# A helical minibinder against an actinomycete carrier domain

The binder covers one helix of its target, a carrier domain-containing protein from Actinomycetes, along with the stretch of chain that follows it. This surface has small polar residues at one end, hydrophobic side chains in the middle and an acidic rim at the other end.

Target sequence: MTEASWPERFEAVLRSLIPLLPADEPLAPDLKLQQAGLDSLATVNLLIELEDTFDITFPDEMLKASTVSTPAALWATLDGLIALSGDRSGRG

Starting binder, 92 residues: MKKRRKKRLLKILLNLLYDFIENTDDPDAVKDDLEKAIDFIKSMADDSDDDDDNDQVKKILDKLEDIVDKYSDGTDDKNEPLEMIAELAEEI

Folding the sequences together gives this model.
Amino acid sequence: MTEASWPERFEAVLRSLIPLLPADEPLAPDLKLQQAGLDSLATVNLLIELEDTFDITFPDEMLKASTVSTPAALWATLDGLIALSGDRSGRG
Amino acid sequence: MKKRRKKRLLKILLNLLYDFIENTDDPDAVKDDLEKAIDFIKSMADDSDDDDDNDQVKKILDKLEDIVDKYSDGTDDKNEPLEMIAELAEEI
């Protein structure tokens, strides 16, 4: 399906932090992650794991609950950061 | 990496606490989230091999415990807890 807008490694990280979502159930782009069980501590782990996985750093202004409100919102932010990281001159 | 990762975790956690306090009117829910964060930060201090990191962590714990005490007193002023958390996050 071309409806998934994020890579499998993004989905794998996110699913690891919402274990109540069944493995055979699609990760809906508009799933309210806090309602699915994502508390403050799990959110910390999610953001850090995404930084490590995609080799990016979230700016301080993005370290808030709205950034992780849904998978679509989180991926949109992360995708933008990945694009900025790839745009740097001097990257080896 | 443990020092850099510890500071990153603290910054993310403080920013998420800020957002939670700002958007939550239930003082018991705020206290619960703060107490979980305090417990997590204490466990990080046990794993530290740098005395300077422990001093920073103790400062953060002292301030977060002050905020918990204010909510236990029945204070309805959100501005003071929010300013205290913002200052802590900026110092990291």

All structures and binding outcomes here come from computation, not experiment. Each round mutates the current lead, meaning the best binder so far, and mutated positions always belong to the binder.

## The acidic rim and the middle of binder helix 1

Round 1 changes R to V at position 5, where arginine lies against target I48 and forms a salt bridge with target D52. The predicted verdict is neutral, so the starting design remains the current lead. Valine makes no lasting contact, which suggests that the arginine's interactions add little.

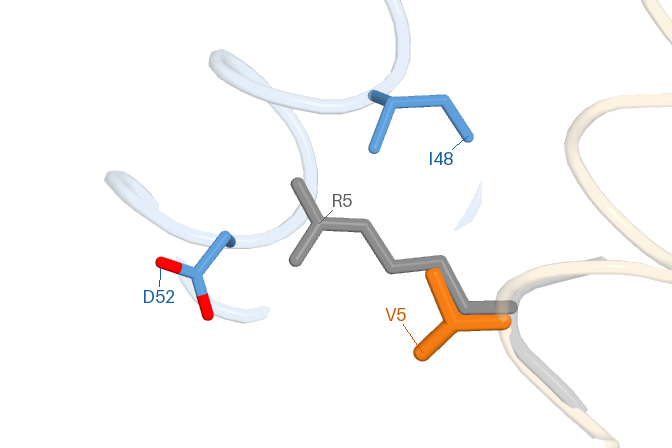
R to V at position 5 beside target I48 and D52, with the old side chain gray, the new one orange and target residues blue. These views use one predicted model apiece and draw its polar contacts as dashes; only those that persist from model to model count as bonds in the text.

Round 2 replaces the same arginine, beside target I48 and D52, with R to L at position 5. Predicted binding holds steady, and R5 stays. Leucine also finds no stable partner. The lost salt bridge may be cheap because water competes for exposed charges.

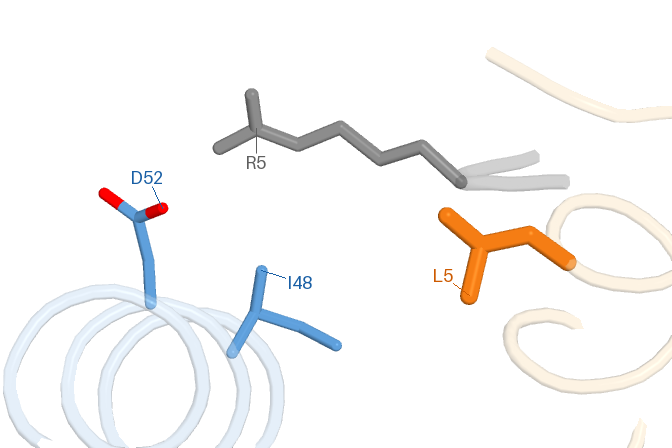
R to L at position 5, near target I48 and D52.

Round 3 changes L to I at position 16, where leucine touches target T43 and K64. My read of the prediction is a large gain in affinity, and this becomes the current lead. Isoleucine keeps both contacts and adds target S40 and V44, while binder R5 gains a salt bridge to target E49. Branching closer to the backbone probably fits this surface more snugly.

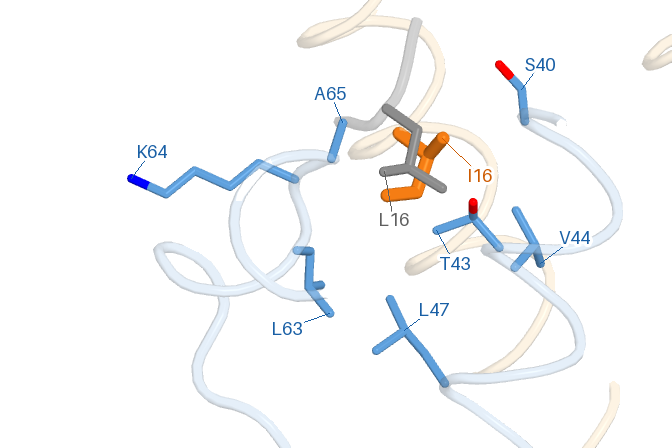
L to I at position 16, among target S40, T43, V44 and K64.

Round 4 changes K to T at position 11, where lysine pairs with target D60. Against the current lead, the mutant is computed to be equivalent and is not kept. Threonine has no consistent contact, so this salt bridge also looks dispensable.

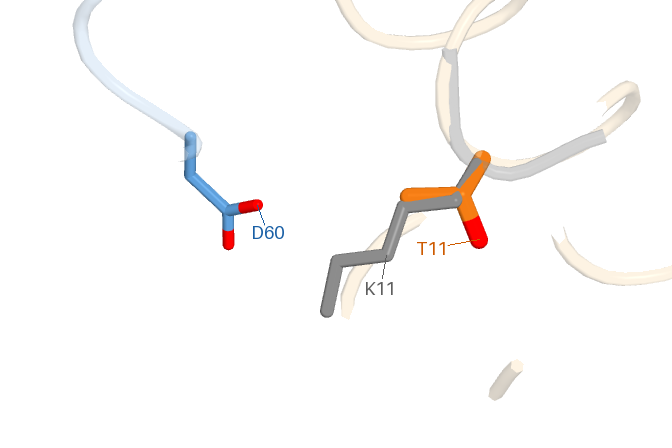
K to T at position 11, beside target D60.

## The hydrophobic patch and its borders

Round 5 changes I to V at position 12, where isoleucine nestles among target V44, L47, I48 and L63. What this does, basically, is reduce predicted binding, so I12 stays. Valine reaches only V44 and L63; being one carbon smaller, it probably leaves the patch underfilled.

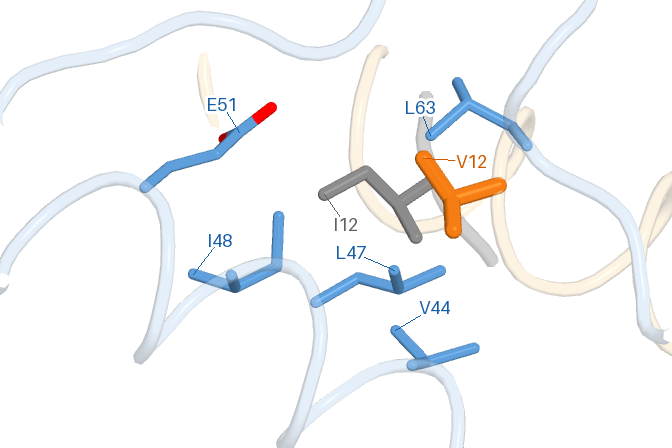
I to V at position 12, facing target V44, L47, I48 and L63.

Round 6 combines L to F at position 13 with I to V at position 16. The leucine touches target V44, and the isoleucine touches target S40, T43, V44 and K64. The computed verdict is a loss, and neither is kept. Phenylalanine adds target L41, while valine lets go of K64. The smaller valine may be responsible, but the two effects cannot be separated.

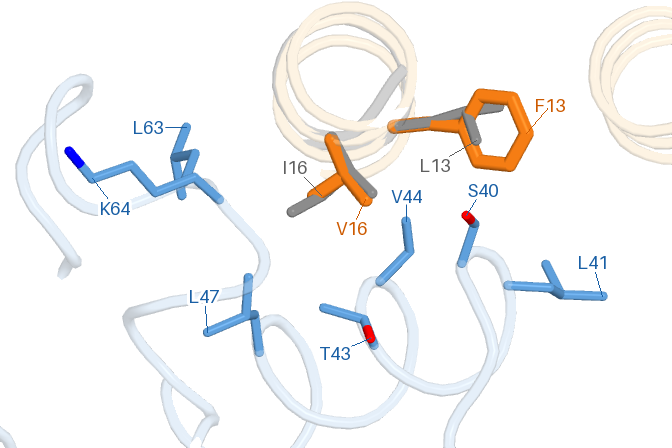
L to F at position 13 and I to V at position 16, with target S40, L41, V44 and K64.

Round 7 changes N to Y at position 15, where asparagine rests on target L63. Modelled binding improves, and Y15 joins the current lead. Tyrosine keeps L63 and both lies against and hydrogen-bonds to target D60. A ring tipped with a hydroxyl plausibly suits this boundary between hydrophobic and acidic surface.

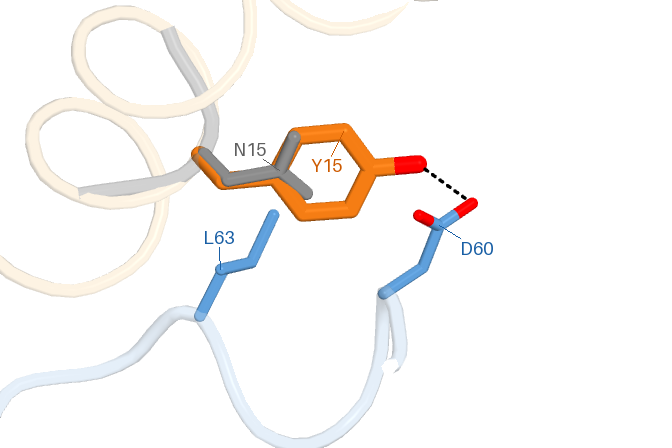
N to Y at position 15, beside target D60 and L63.

Round 8 changes I to L at position 16, where isoleucine spans target S40, T43, V44 and K64. I read the prediction as a loss in affinity, so I16 stays. Leucine misses S40. Since the two residues are isomers, shape is the likely cause.

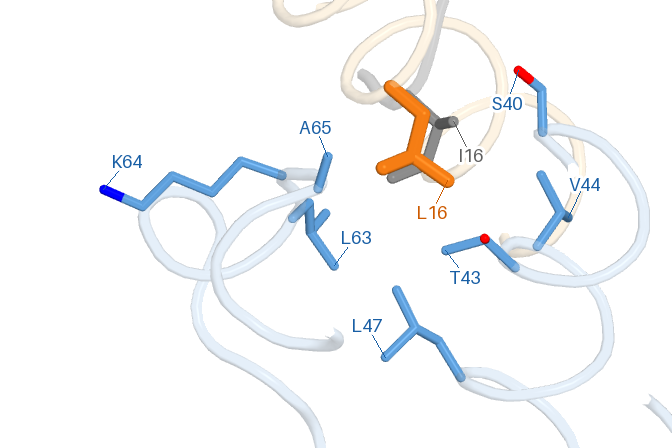
I to L at position 16, among target S40, T43, V44 and K64.

Round 9 changes R to K at position 5, where arginine now touches target I48 and pairs with target E49 and D52. The mutant comes out equivalent to the current lead in the prediction and is set aside. Lysine keeps I48 and D52 but drops E49, consistent with a tolerant position.

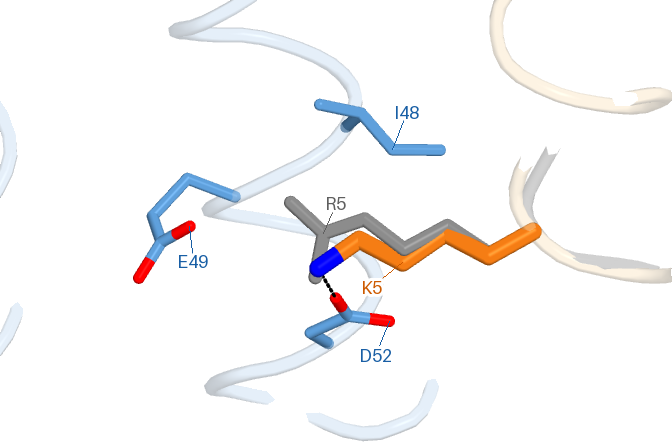
R to K at position 5, near target I48, E49 and D52.

Round 10 changes L to M at position 13, where leucine meets target V44. In essence, this leaves expected binding as it was, and L13 stays. Methionine also meets V44, apparently an adequate substitute.

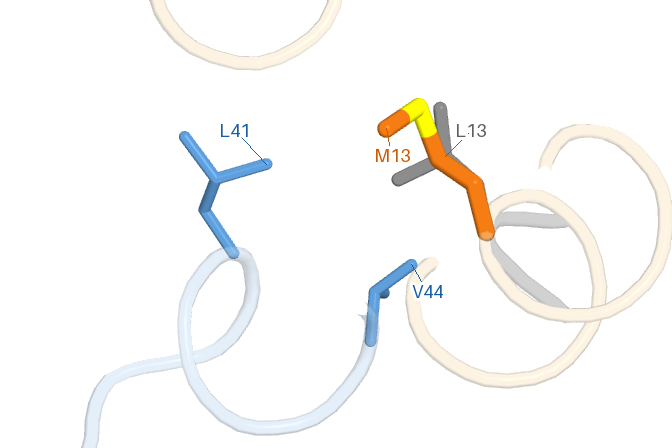
L to M at position 13, near target L41 and V44.

## Around target S40 and A65

Round 11 changes I to R at position 16, replacing the side chain that covers target S40, T43, V44 and K64. The predicted verdict is a loss, and the current lead stands. Arginine touches S40 and T43, with hydrogen bonds from its backbone to S40 and to the backbone of target L63. However, it loses V44 and K64, and binder I12 loses target L47 and I48. The new polar contacts probably cannot repay the disturbed packing.

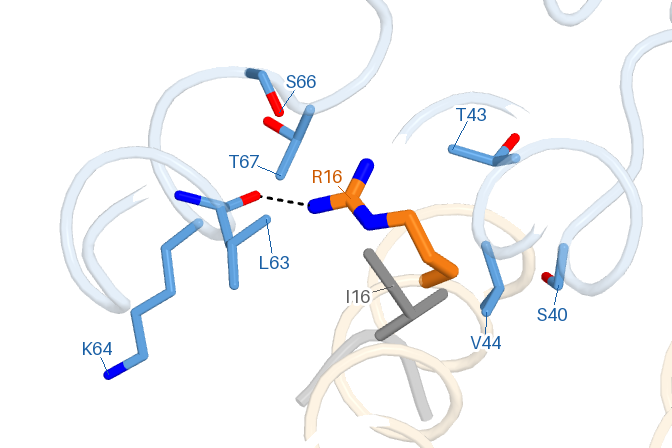
I to R at position 16, with target S40, T43, V44, L63 and K64.

Round 12 changes D to G at position 33 in binder helix 2, where aspartate hydrogen-bonds to target S40. Computed binding holds level with the current lead, which keeps D33. Glycine makes no persistent contact, so that bond seems to contribute little overall.

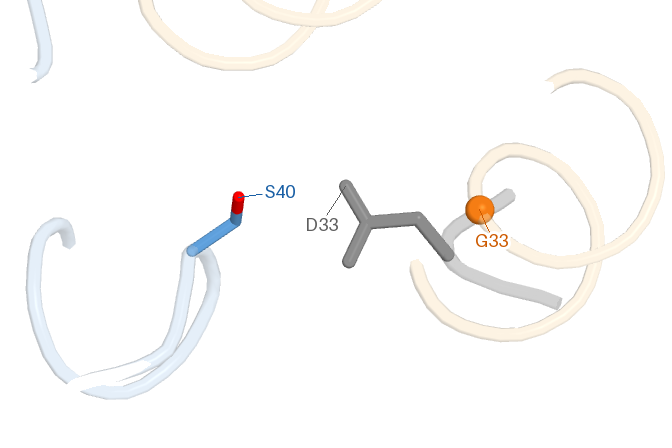
D to G at position 33, beside target S40.

Round 13 changes D to W at position 19, where aspartate rests against target K64 and hydrogen-bonds to the backbone of target A65. My read is a large loss in predicted affinity, so D19 stays. Tryptophan touches target Q34 and A65 but gives up both K64 and the hydrogen bond. This site probably prefers a small hydrogen-bond acceptor to a bulky ring.

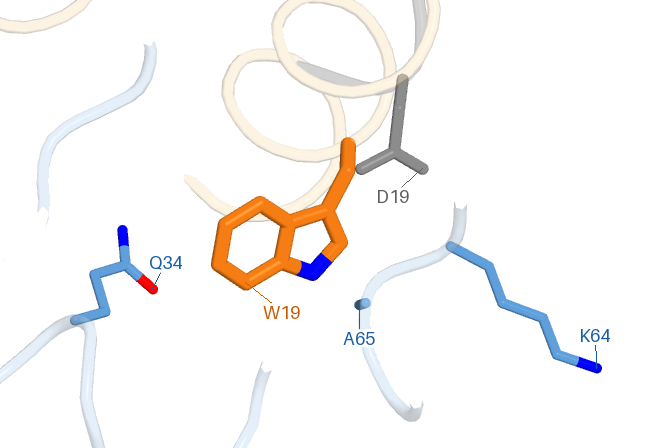
D to W at position 19, near target Q34, K64 and A65.

## Either side of target V44

Round 14 changes L to E at position 13, where leucine leans on target V44. Set against the current lead, the modelled result is equivalent, and the mutation is dropped. Glutamate still touches V44, perhaps using its carbon stem while its charge stays in water.

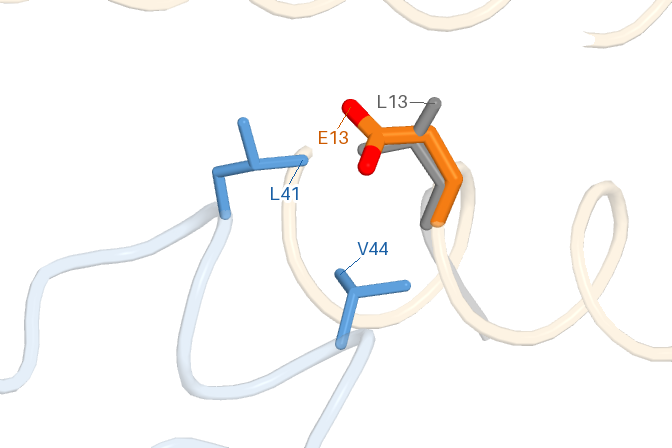
L to E at position 13, near target L41 and V44.

Round 15 changes I to M at position 12, where isoleucine contacts target V44, L47, I48 and L63. The basic effect is to weaken predicted binding, so I12 stays. Methionine reaches the same residues, so those contacts do not explain the result. Holding its more flexible chain still may carry a cost.

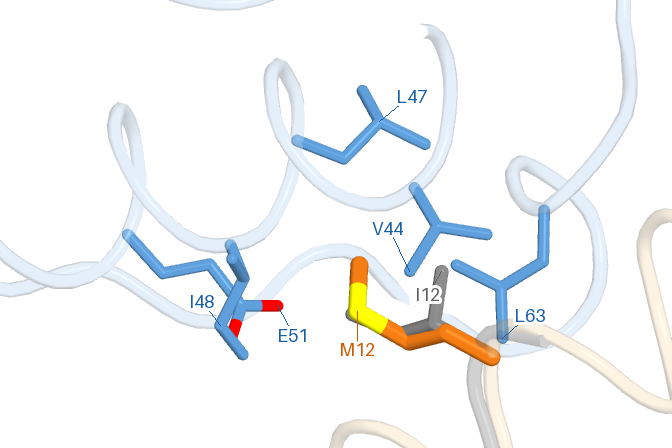
I to M at position 12, facing target V44, L47, I48 and L63.

## The two ends of the target helix

Round 16 pairs D to L at position 33 with D to R at position 55. Binder D33 hydrogen-bonds to target S40, while binder D55, in helix 3, has no regular target partner. The computed verdict is a gain, and both enter the current lead. Leucine sits against S40, arginine makes no lasting contact, and binder F40 loses target L41. New packing may help, as may less negative charge facing an acidic target, but neither mutation can be credited alone.

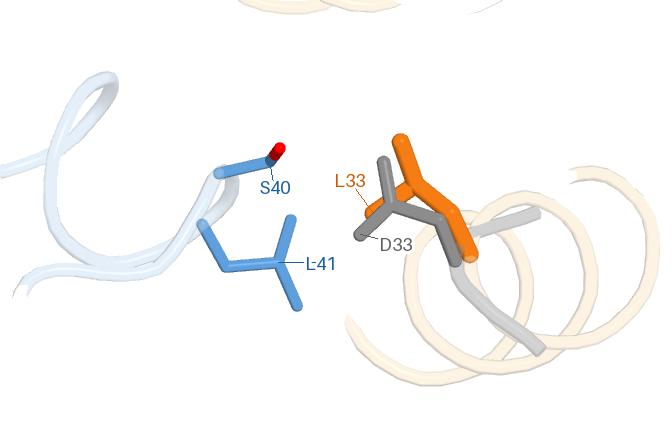
D to L at position 33, beside target S40 and L41.

Round 17 pairs R to N at position 8 with K to D at position 36. The arginine lies on target I48, forms a salt bridge with target E51 and hydrogen-bonds to the backbone of target F58; the lysine only grazes target L41. Predicted binding deteriorates sharply, and neither is kept. Asparagine retains I48 and hydrogen-bonds to E51, but the salt bridge and the F58 bond disappear. Aspartate still just brushes L41. Losing arginine's reach and charge is a likely cause, though the charge reversal at position 36 may contribute.

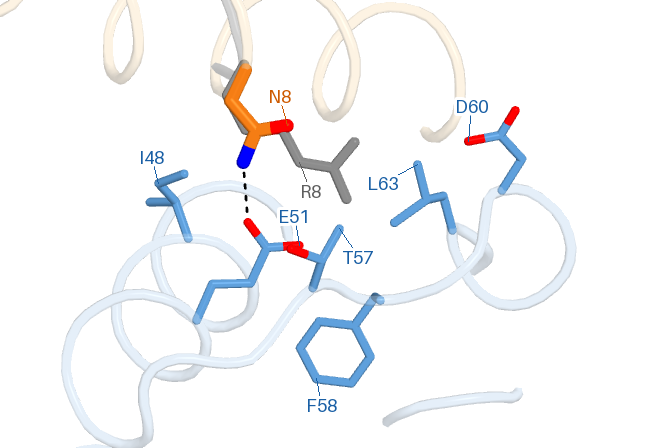
R to N at position 8, with target I48, E51 and F58.

Round 18 repeats I to L at position 16 in the updated lead, where isoleucine still meets target S40, T43, V44 and K64. I read this as a loss in expected affinity, and I16 stays. Leucine again misses S40, supporting the idea that branching matters here.

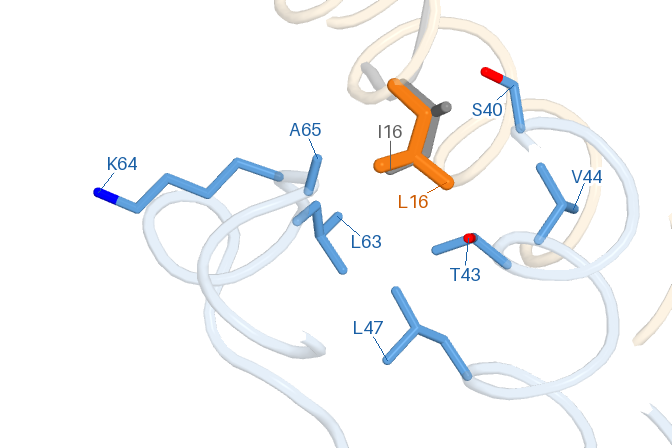
I to L at position 16, with target S40, T43, V44 and K64.

## The whole interface

The best design carries N to Y at position 15, L to I at position 16, D to L at position 33 and D to R at position 55. It is predicted to bind far better than the start, and its interface is modelled with confidence.

Final sequence: MKKRRKKRLLKILLYILYDFIENTDDPDAVKDLLEKAIDFIKSMADDSDDDDDNRQVKKILDKLEDIVDKYSDGTDDKNEPLEMIAELAEEI

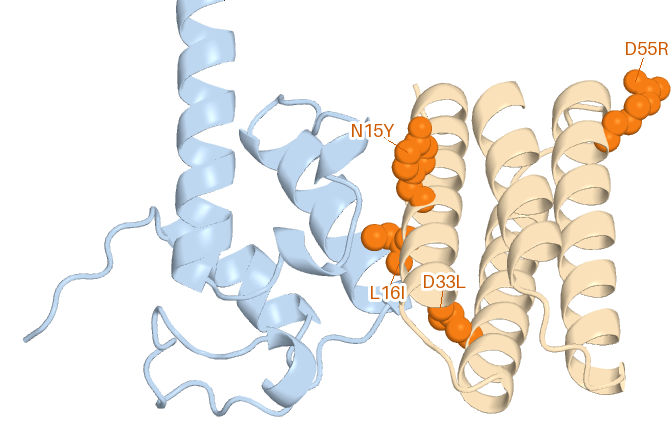
The final complex, with the target pale blue, the binder pale orange and side chains that differ from the start as orange spheres.

The predictions favor an interface carried by binder helix 1. They prefer isoleucine at position 12, filling the patch of target V44, L47, I48 and L63, and at position 16, where it alone among the residues tried spans target S40, T43, V44 and K64. Around this core they favor tyrosine at position 15 for target D60 and L63, aspartate at position 19 for the target A65 backbone, and probably arginine at position 8 for target E51 and F58. Binder L33 and R55 are favored as a pair, while positions 5, 11 and 13 tolerate the single mutations tried.

The predictions argue against a shorter or more flexible residue at position 12, leucine or arginine at position 16, a bulky ring at position 19, and giving up the positive charges at positions 8 and 36 together.